The target is a DUF6984 family protein from Paraburkholderia.

Target sequence: MLRQLTEGETAFIRQIASRLEPADGERLLSDLACARAESQLEDGSLVHFYLDGYVRPAHVGQHTFPFEGRLTDADGAAVCVLLFADPGNRLLELEFLRWADGYLQGPDWATLQIVVKPSPL

Starting binder sequence: MSEELKEAIEWLKENKEEIKDEVKDKGRATIKDDGLGKFFVIVEIDEDENLTFYIYNKEGEFLEEVEYEN

A model of the two together, with the target as the first chain:
């Protein structure tokens, strides 16, 4: 069942949008305004966004936005959160990565820190 | 670069063709495997079937980006 985005999801996406080039940020905010969310896994670690009226292109070329979130899970475990775009650069998915054993417990959005994706060189 | 990170990168190199076959349909995947030790990997594939691996530690910190051309 499609749902509204949570306050945490919304705030994360808005923070990324504010850090992008203006045209890219405006597009992401426009996507956010028409987005509905659907969790793909029981622990909530993968969220797919549906954009009203938009037909997604073929899957190849999905990529991250150039920012990463760092959070703490409910049990204190480290969590990374990533935001993905489709090949048309439209809002696609949000994924939490938890290293510790077990499923995502409940990431604490109050601990969020946004980090620019570092260049290897 | 730590020895563990070097081992993870070597594992990715050894398994890149199998990974490519698995990721073609989706365009990306998240990999957590015993061969990667303490690391997570996000793999992306482009239109030319080139692979990019993004390597993270157990704290969710981005460490390294590795590319393999088709």
């Amino acid at each position: 069942m499609l749902r509204q985005l949570t306050e945490g999801e919304t705030a994360f996406i808005r923070q990324i949008a504010s850090r992008l080039e203006p045209a890219d940020g405006e597009r992401l905010l426009s996507d956010l305004a028409c987005a509905r969310a659907e969790s793909q896994l029981e622990d909530g670690s993968l969220v797919h966004f549906y954009l009203d009226g938009y037909v997604r292109p073929a899957h190849v070329g999905q990529h991250t936005f150039p920012f990463e979130g760092r959070l703490t899970d409910a049990d204190g475990a480290a969590v990374c959160v990533l935001l993905f775009a489709d090949p048309g650069n439209r809002l696609l998915e949000l994924e939490f990565l938890r290293w510790a054993d077990g499923y995502l417990q409940g990431p604490d959005w109050a601990t969020l820190q946004i980090v620019v994706k570092p260049s290897p060189l | 670069m730590s020895e563990e990170l070097k081992e993870a990168i070597e594992w990715l190199k050894e398994n890149k063709e199998e990974i490519k076959d698995e990721v073609k349909d989706k365009g990306r995947a998240t990999i957590k495997d015993d061969g990667l030790g303490k690391f997570f990997v996000i793999v992306e594939i482009d239109e030319d079937e080139n692979l990019t691996f993004y390597i993270y530690n157990k704290e969710g910190e981005f460490l390294e980006e590795v590319e393999y051309e088709n």

All structures and binding effects described here are computed, and none has been measured.

The first trial applies p.Lys24Arg + p.Glu59Ile + p.Glu65Lys to the first helix, a loop and the third strand of the starting binder, which has no reliable placement on the target. The variant ranks worse and is dropped. Its placement is also uncertain, so contacts cannot explain the decline.

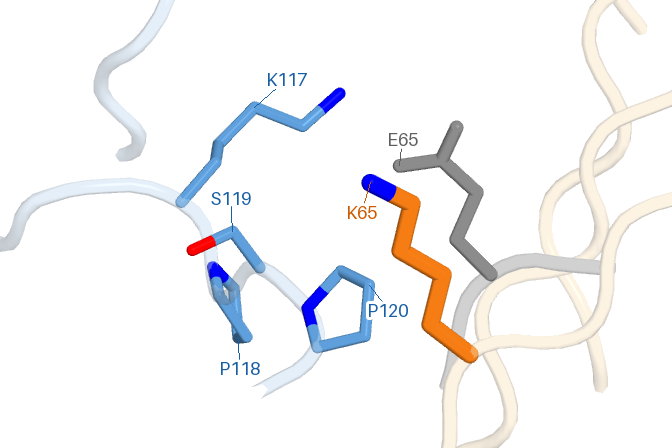
The p.Glu65Lys site, with the old side chain in gray, the new one in orange and target residues Lys117 to Pro120 in blue. Throughout, dashed lines are the polar contacts of just the one model drawn; the discussion ignores those that don't recur across predictions.

Trial 2, again on the starting design, combines two loop mutations with one in the third strand: p.Arg28Val + p.Glu47Lys + p.Glu65Ala. Predicted binding is about the same, and the starting design remains the running best. Val28 now rests against target Leu46 and Ala65 against target Pro120, while Lys47 grazes target Pro87, but these small contacts apparently add little.

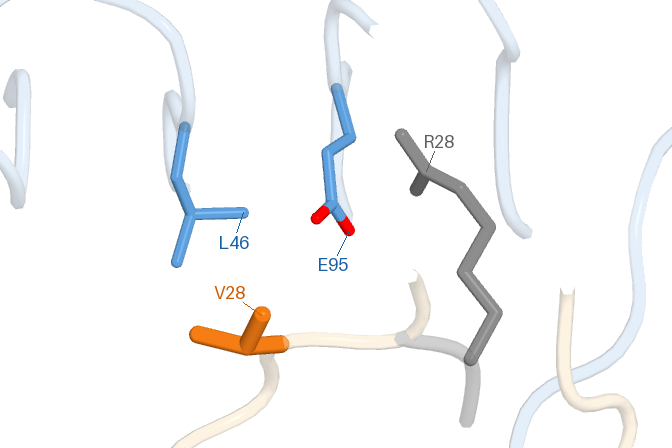
The p.Arg28Val site near target Leu46 and Glu95, with the old binder superposed on the new pose.

Trial 3 makes p.Lys26Arg + p.Gly60Trp + p.Phe62Thr, at loop positions with no defined partners. The modelled interface improves, making this the running best. Arg26 forms a salt bridge with target Glu93 and a backbone hydrogen bond to target Gln62. Trp60 lies against target Glu68, Cys80, Leu82, Lys117 and Pro118, hydrogen-bonding to Glu68 and, through its backbone, to target Ser119, which Thr62 only brushes. A charge pair and a broad indole ring plausibly anchor separate loops, though no mutation can be credited individually.

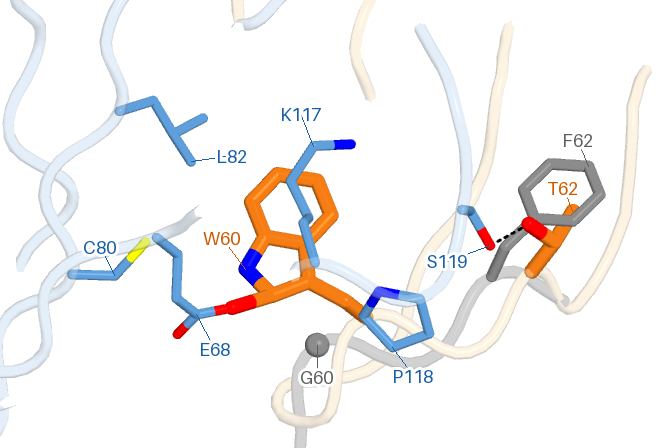
The p.Gly60Trp + p.Phe62Thr sites near target Glu68, Cys80, Leu82 and Ser119, with the old binder superposed on the new pose.

In trial 4, p.Arg26Asp + p.Phe40Pro + p.Trp60Gly replaces both putative anchors and a first-strand phenylalanine that touches target Leu97 and Trp99. Predicted affinity falls sharply, and the binder's position becomes uncertain. Aspartate could repel target Glu93, proline could distort the strand, and glycine offers none of the indole's surface.

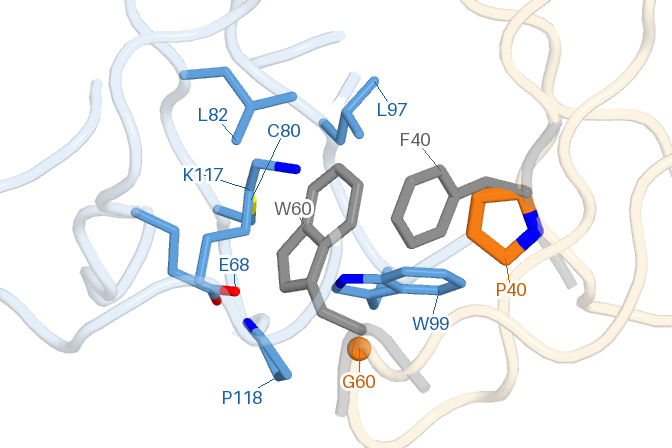
The p.Trp60Gly + p.Phe40Pro sites near target Cys80, Leu97 and Trp99, with the variant superposed on the earlier pose.

Trial 5 introduces p.Gly27Glu + p.Glu44Thr + p.Lys58Pro. Binder Gly27 skims target His59 and Gln62, Glu44 skims target Gln62 and Leu121, and Lys58 leans on target Trp99. The design ranks far worse and cannot be placed reliably. Such modest contacts hardly explain so large a loss; removing a glycine and adding a proline may instead disturb the loops.

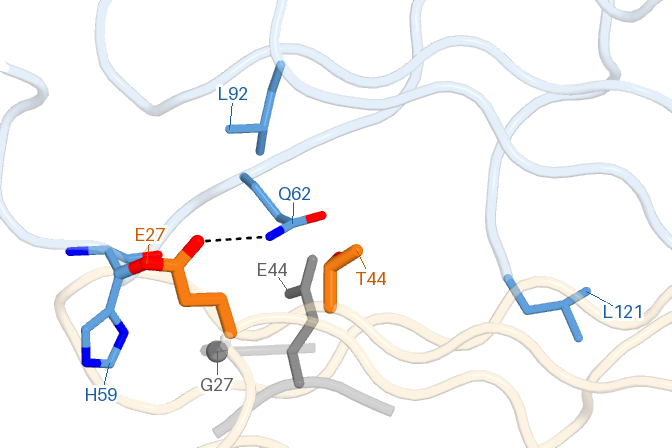
The p.Gly27Glu + p.Glu44Thr sites with target His59, Gln62, Leu92 and Leu121.

Trial 6 tests p.Ile42Arg, at a first-strand position touching target Leu121. The variant is predicted to bind worse and has no dependable docking arrangement. A long, charged side chain probably suits this nonpolar neighbourhood poorly.

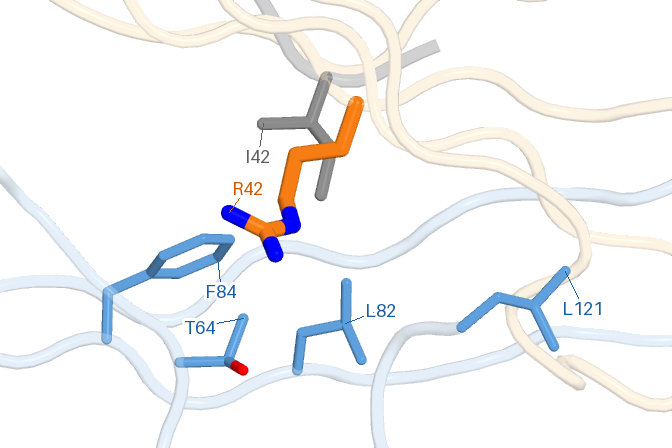
The p.Ile42Arg site with target Thr64, Leu82, Phe84 and Leu121.

Trial 7, p.Arg26Leu + p.Ile42Trp + p.Glu61His, alters the partners of target Glu93 and Leu121, along with a loop glutamate that grazes target Ser119. The modelled interaction gets much weaker, leaving the orientation unresolved. Leucine cannot keep the salt bridge and tryptophan may be too bulky, but their effects cannot be separated.

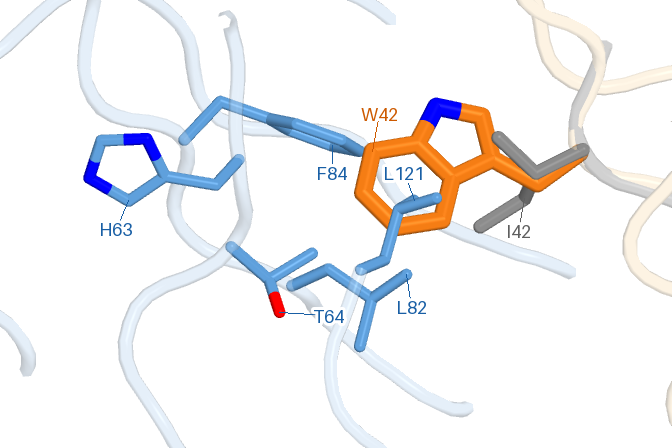
The p.Ile42Trp site near target Leu82, Phe84 and Leu121, with the variant superposed on the earlier pose.

In trial 8, p.Arg28Ala shortens a loop arginine that pairs with target Glu93 and Glu95, hydrogen-bonds to target Gln62 and lies against target Phe84. This single mutation ranks far worse, and no trustworthy placement remains. The arginine's reach and charge seem important for holding this design on the acidic patch.

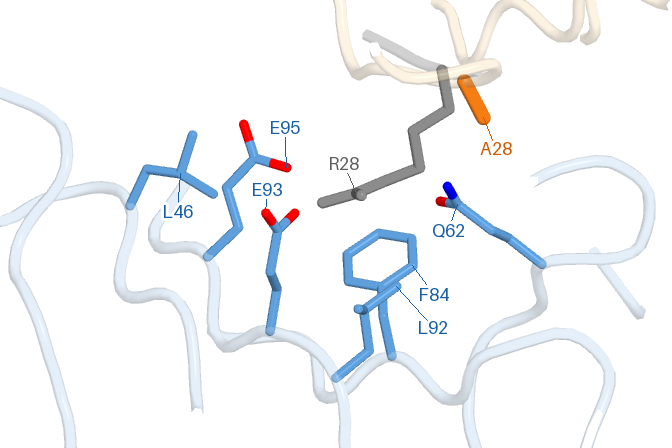
The p.Arg28Ala site near target Gln62, Phe84, Glu93 and Glu95, with the variant superposed on the earlier pose.

Trial 9 makes p.Arg28Trp + p.Tyr54Phe + p.Tyr56Phe, changing the same arginine and two second-strand tyrosines. Tyr54 touches target Leu121, while Tyr56 meets target Ser119 and hydrogen-bonds to the backbone of target Pro120. The modelled interface deteriorates severely, and its geometry becomes uncertain. Aromatic bulk may be no substitute for the arginine's charge, although losing the Tyr56 hydroxyl could also contribute.

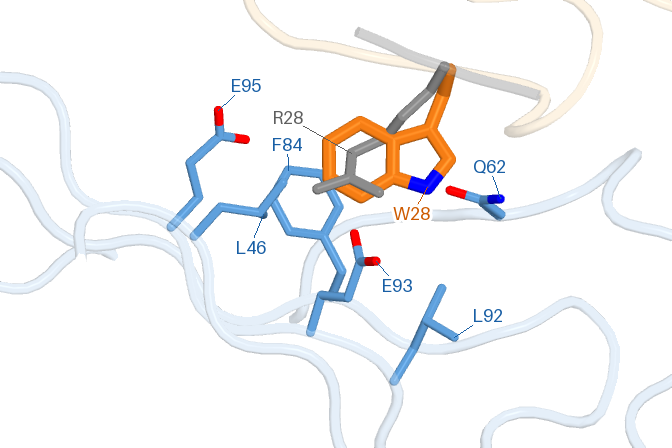
The p.Arg28Trp site near target Phe84, Glu93 and Glu95, with the variant superposed on the earlier pose.

Trial 10, p.Lys24Gly, removes a first-helix side chain in marginal contact with target His59. Predicted affinity falls, and the binder is no longer securely placed. So faint a contact explains little, but glycine's flexibility may destabilise the helix.

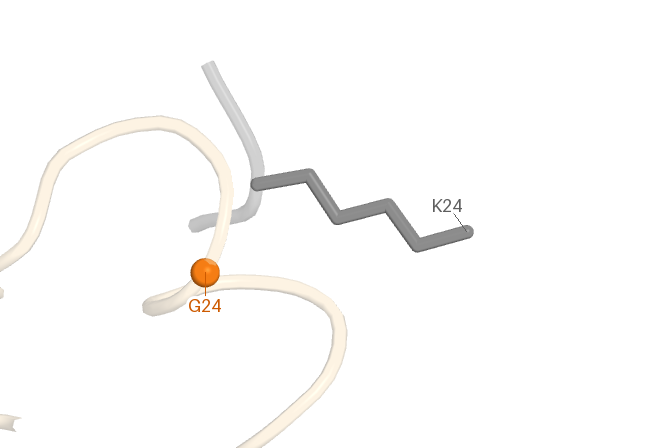
The p.Lys24Gly site, with no target residue near enough to draw.

Trial 11 places p.Ala29Asn in a loop where alanine has no persistent partner. The design ranks better and becomes the running best. Asn29 hydrogen-bonds to target Gln62, Glu93 and Glu95, adds a backbone bond to Glu95 and rests on target Phe84. Its amide, both donor and acceptor, appears well matched to this polar cluster. The binder also shifts: Ile42 reaches target Leu82 and Phe84, and the Val43 backbone bonds to target Gln62. Binder Arg26 and Arg28 give up their bonds to that glutamine, and Arg28 leaves target Phe84.

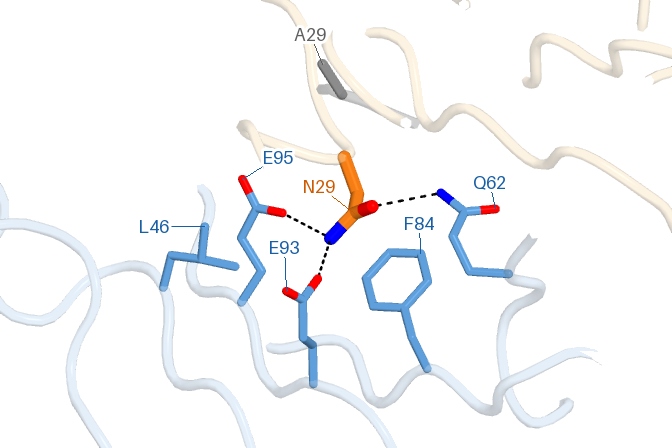
The p.Ala29Asn site with target Gln62, Phe84, Glu93 and Glu95.

In trial 12, p.Tyr56Arg replaces a tyrosine that now only skims target Glu68, Lys117 and Pro118. Predicted affinity rises greatly, and the mutation is kept. Arg56 forms a salt bridge with target Glu68 and lies along target Pro118, gains that seemingly outweigh the nearby like charge of target Arg70. Elsewhere, Asn29 settles against target Gln62, Glu61 meets target Leu121, and Thr62 forms a backbone-to-backbone hydrogen bond with that leucine.

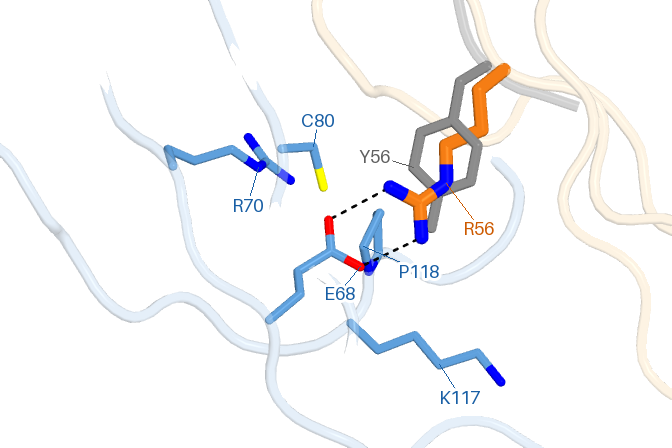
The p.Tyr56Arg site with target Glu68, Arg70 and Pro118.

Trial 13, p.Asn29Ala, removes the amide bonded to target Gln62, Glu93 and Glu95. The variant is predicted to bind far worse. Ala29 finds no lasting contact, Arg26 loses its salt bridge to target Glu93, and binder Lys32 loses hydrogen bonds to the target backbone at Trp99 and Ala100. The asparagine thus appears to organise the interface beyond its own partners, even with Arg56 present.

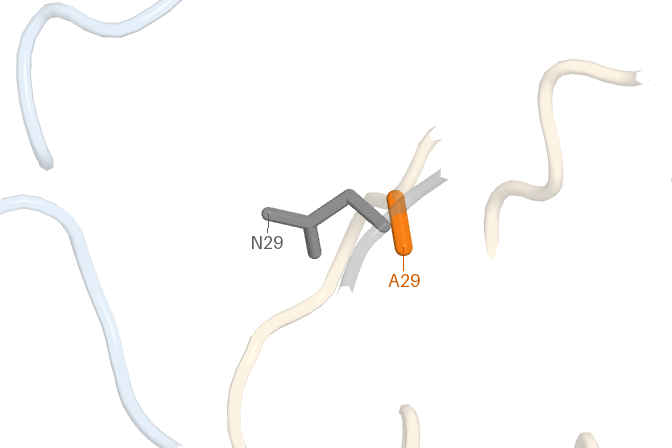
The p.Asn29Ala site, with the old binder superposed on the new pose and no target residue near enough to draw.

Trial 14 makes p.Ile45Met in the first strand, where isoleucine touches target Gly61 and bonds through its backbone to target Gln62. The ranking is essentially unchanged, so the running best stands. Methionine keeps the Gly61 contact and the backbone pairing, which presumably depends little on the side chain. Backbone bonds gained by binder Lys24 and Arg28 may offset lost contacts, including those of Asn29's backbone with target Glu95 and Phe40 with target Arg98.

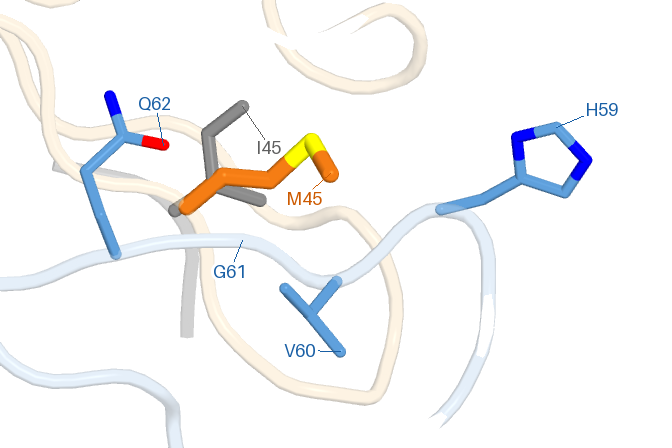
The p.Ile45Met site with target His59, Val60, Gly61 and Gln62.

In trial 15, p.Tyr54Glu replaces a second-strand ring lying against target Lys117. Predicted affinity holds roughly level, and the mutation is not adopted. Glu54 forms a salt bridge with that lysine, while Thr62 loses a hydrogen bond to the backbone of target Pro118. The charge pair may simply repay what is lost.

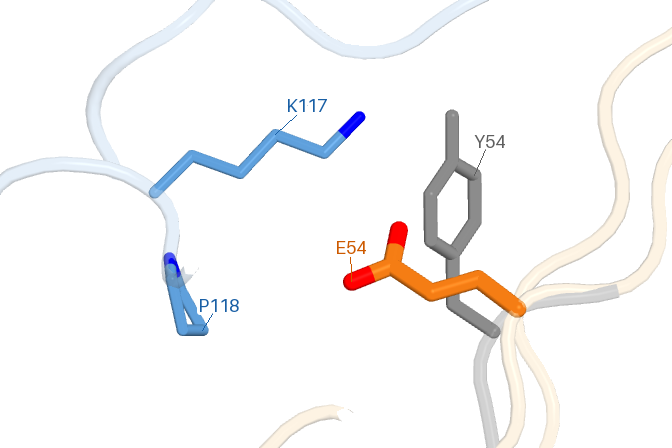
The p.Tyr54Glu site with target Lys117 and Pro118.

Trial 16 applies p.Lys24Glu + p.Arg26Gln + p.Glu65Asp. Lys24 rests on target His59, Arg26 engages target Glu93 and the backbone of target Val60, and Glu65 grazes target Pro120. The modelled interaction gets weaker. Glu24 has no stable partner, Gln26 merely brushes target Leu46, and Phe40 leaves target Arg98. Asp65 sits more fully against target Pro120, which apparently cannot compensate for replacing the two basic residues.

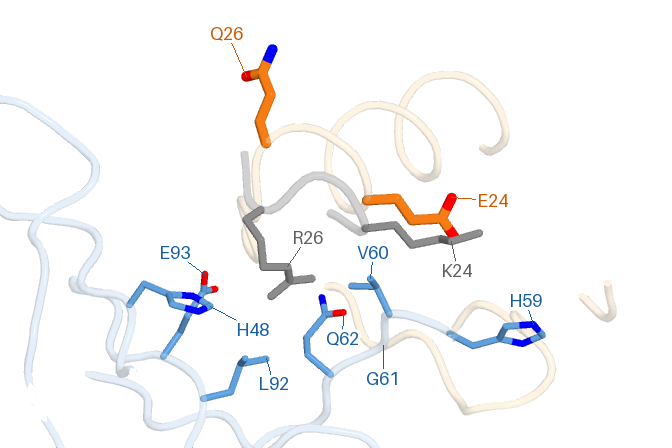
The p.Arg26Gln + p.Lys24Glu sites with target His59, Val60, Gln62 and Glu93.

Trial 17 combines p.Phe40Ile + p.Ile45Met + p.Tyr54Glu. Phe40 touches target Leu97, Arg98 and Trp99, Ile45 meets target Gly61 and Gln62, and Tyr54 meets target Lys117. The design is predicted to bind better, and all three mutations pass into the running best. Ile40 retains target Leu97 and Trp99, Met45 keeps the backbone pairing, and Glu54 forms its salt bridge. New hydrogen bonds join the Lys24 backbone to target His59 and Arg26 to target Gln62, while Glu47 reaches target Pro87. Because the other two mutations are neutral singly, the smaller Ile40 may allow a closer fit, but it is not tested alone and the gain could require the combination.

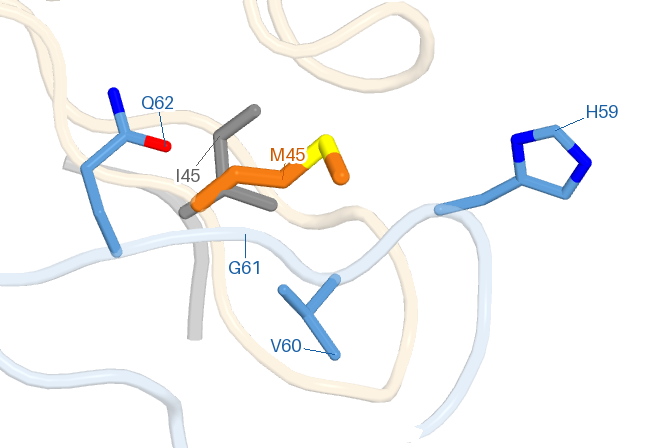
The p.Ile45Met site beside target residues His59 to Gln62.

Trial 18, p.Glu54Gln, neutralises the binder's partner for target Lys117. The design ranks about the same, and Glu54 stays. Gln54 makes only glancing contact with target Thr64 and Lys117, which suggests that the salt bridge contributes little, perhaps because water competes for both charges.

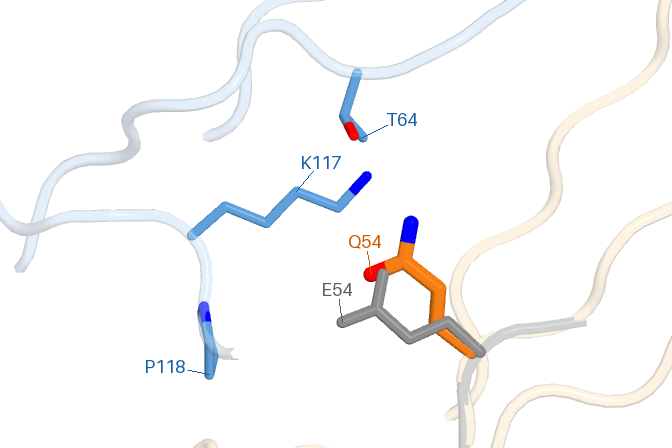
The p.Glu54Gln site with target Thr64, Lys117 and Pro118.

Trial 19 makes p.Ile42Leu + p.Glu59Gly + p.Trp60Phe. Ile42 touches target Leu82 and Phe84, Glu59 grazes target Arg70, and Trp60 now covers target Arg70, Ala78, Val79, Cys80, Leu97 and Trp99. The modelled interface deteriorates. Leu42 loses target Phe84, Phe60 loses target Leu97, and Gly59 only brushes target Trp99. Less complete hydrophobic packing is a likely cause, though a more flexible loop could share responsibility.

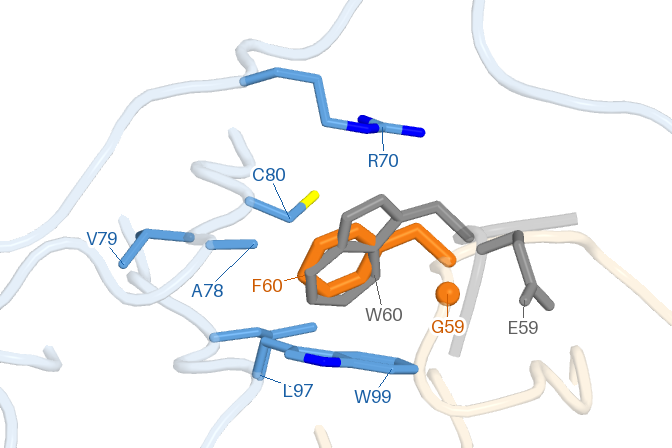
The p.Trp60Phe + p.Glu59Gly sites with target Arg70, Cys80, Leu97 and Trp99.

The best design overall comes from trial 17. It ranks far better than the start, has a confidently predicted interface and carries p.Lys26Arg + p.Ala29Asn + p.Phe40Ile + p.Ile45Met + p.Tyr54Glu + p.Tyr56Arg + p.Gly60Trp + p.Phe62Thr.

Final binder sequence: MSEELKEAIEWLKENKEEIKDEVKDRGRNTIKDDGLGKFIVIVEMDEDENLTFEIRNKEWETLEEVEYEN

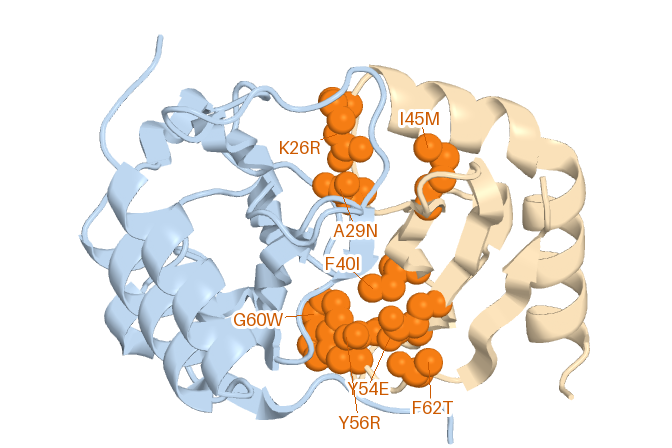
The whole final complex, with the target in pale blue, the binder in pale orange and side chains that differ from the start as orange spheres.

The predictions favor a binder that meets the target's acidic sites with hydrogen-bond donors and positive charge. The clearest evidence, from single mutations, supports asparagine at binder position 29, facing target Gln62, Glu93 and Glu95, and arginine at 56, facing target Glu68. Arginine at 26 fits the same pattern but is tested only in combinations. Arginine at 28 matters greatly before the binder shifts, and in the final model it contacts target Leu41 and Ser45.

Against the target's nonpolar surface around Cys80, Leu82, Phe84, Leu97 and Trp99, the models favor tryptophan at binder position 60 and isoleucines at 40 and 42, although most of this evidence comes from grouped mutations. Binder position 45 pairs through its backbone and accepts isoleucine or methionine, while 54 tolerates tyrosine, glutamate or glutamine. The predictions argue against alanine at 28 or 29, arginine at 42 and glycine at 24, and less directly against proline at 40 or 58, loss of the positive charge at 26 and a smaller side chain at 60.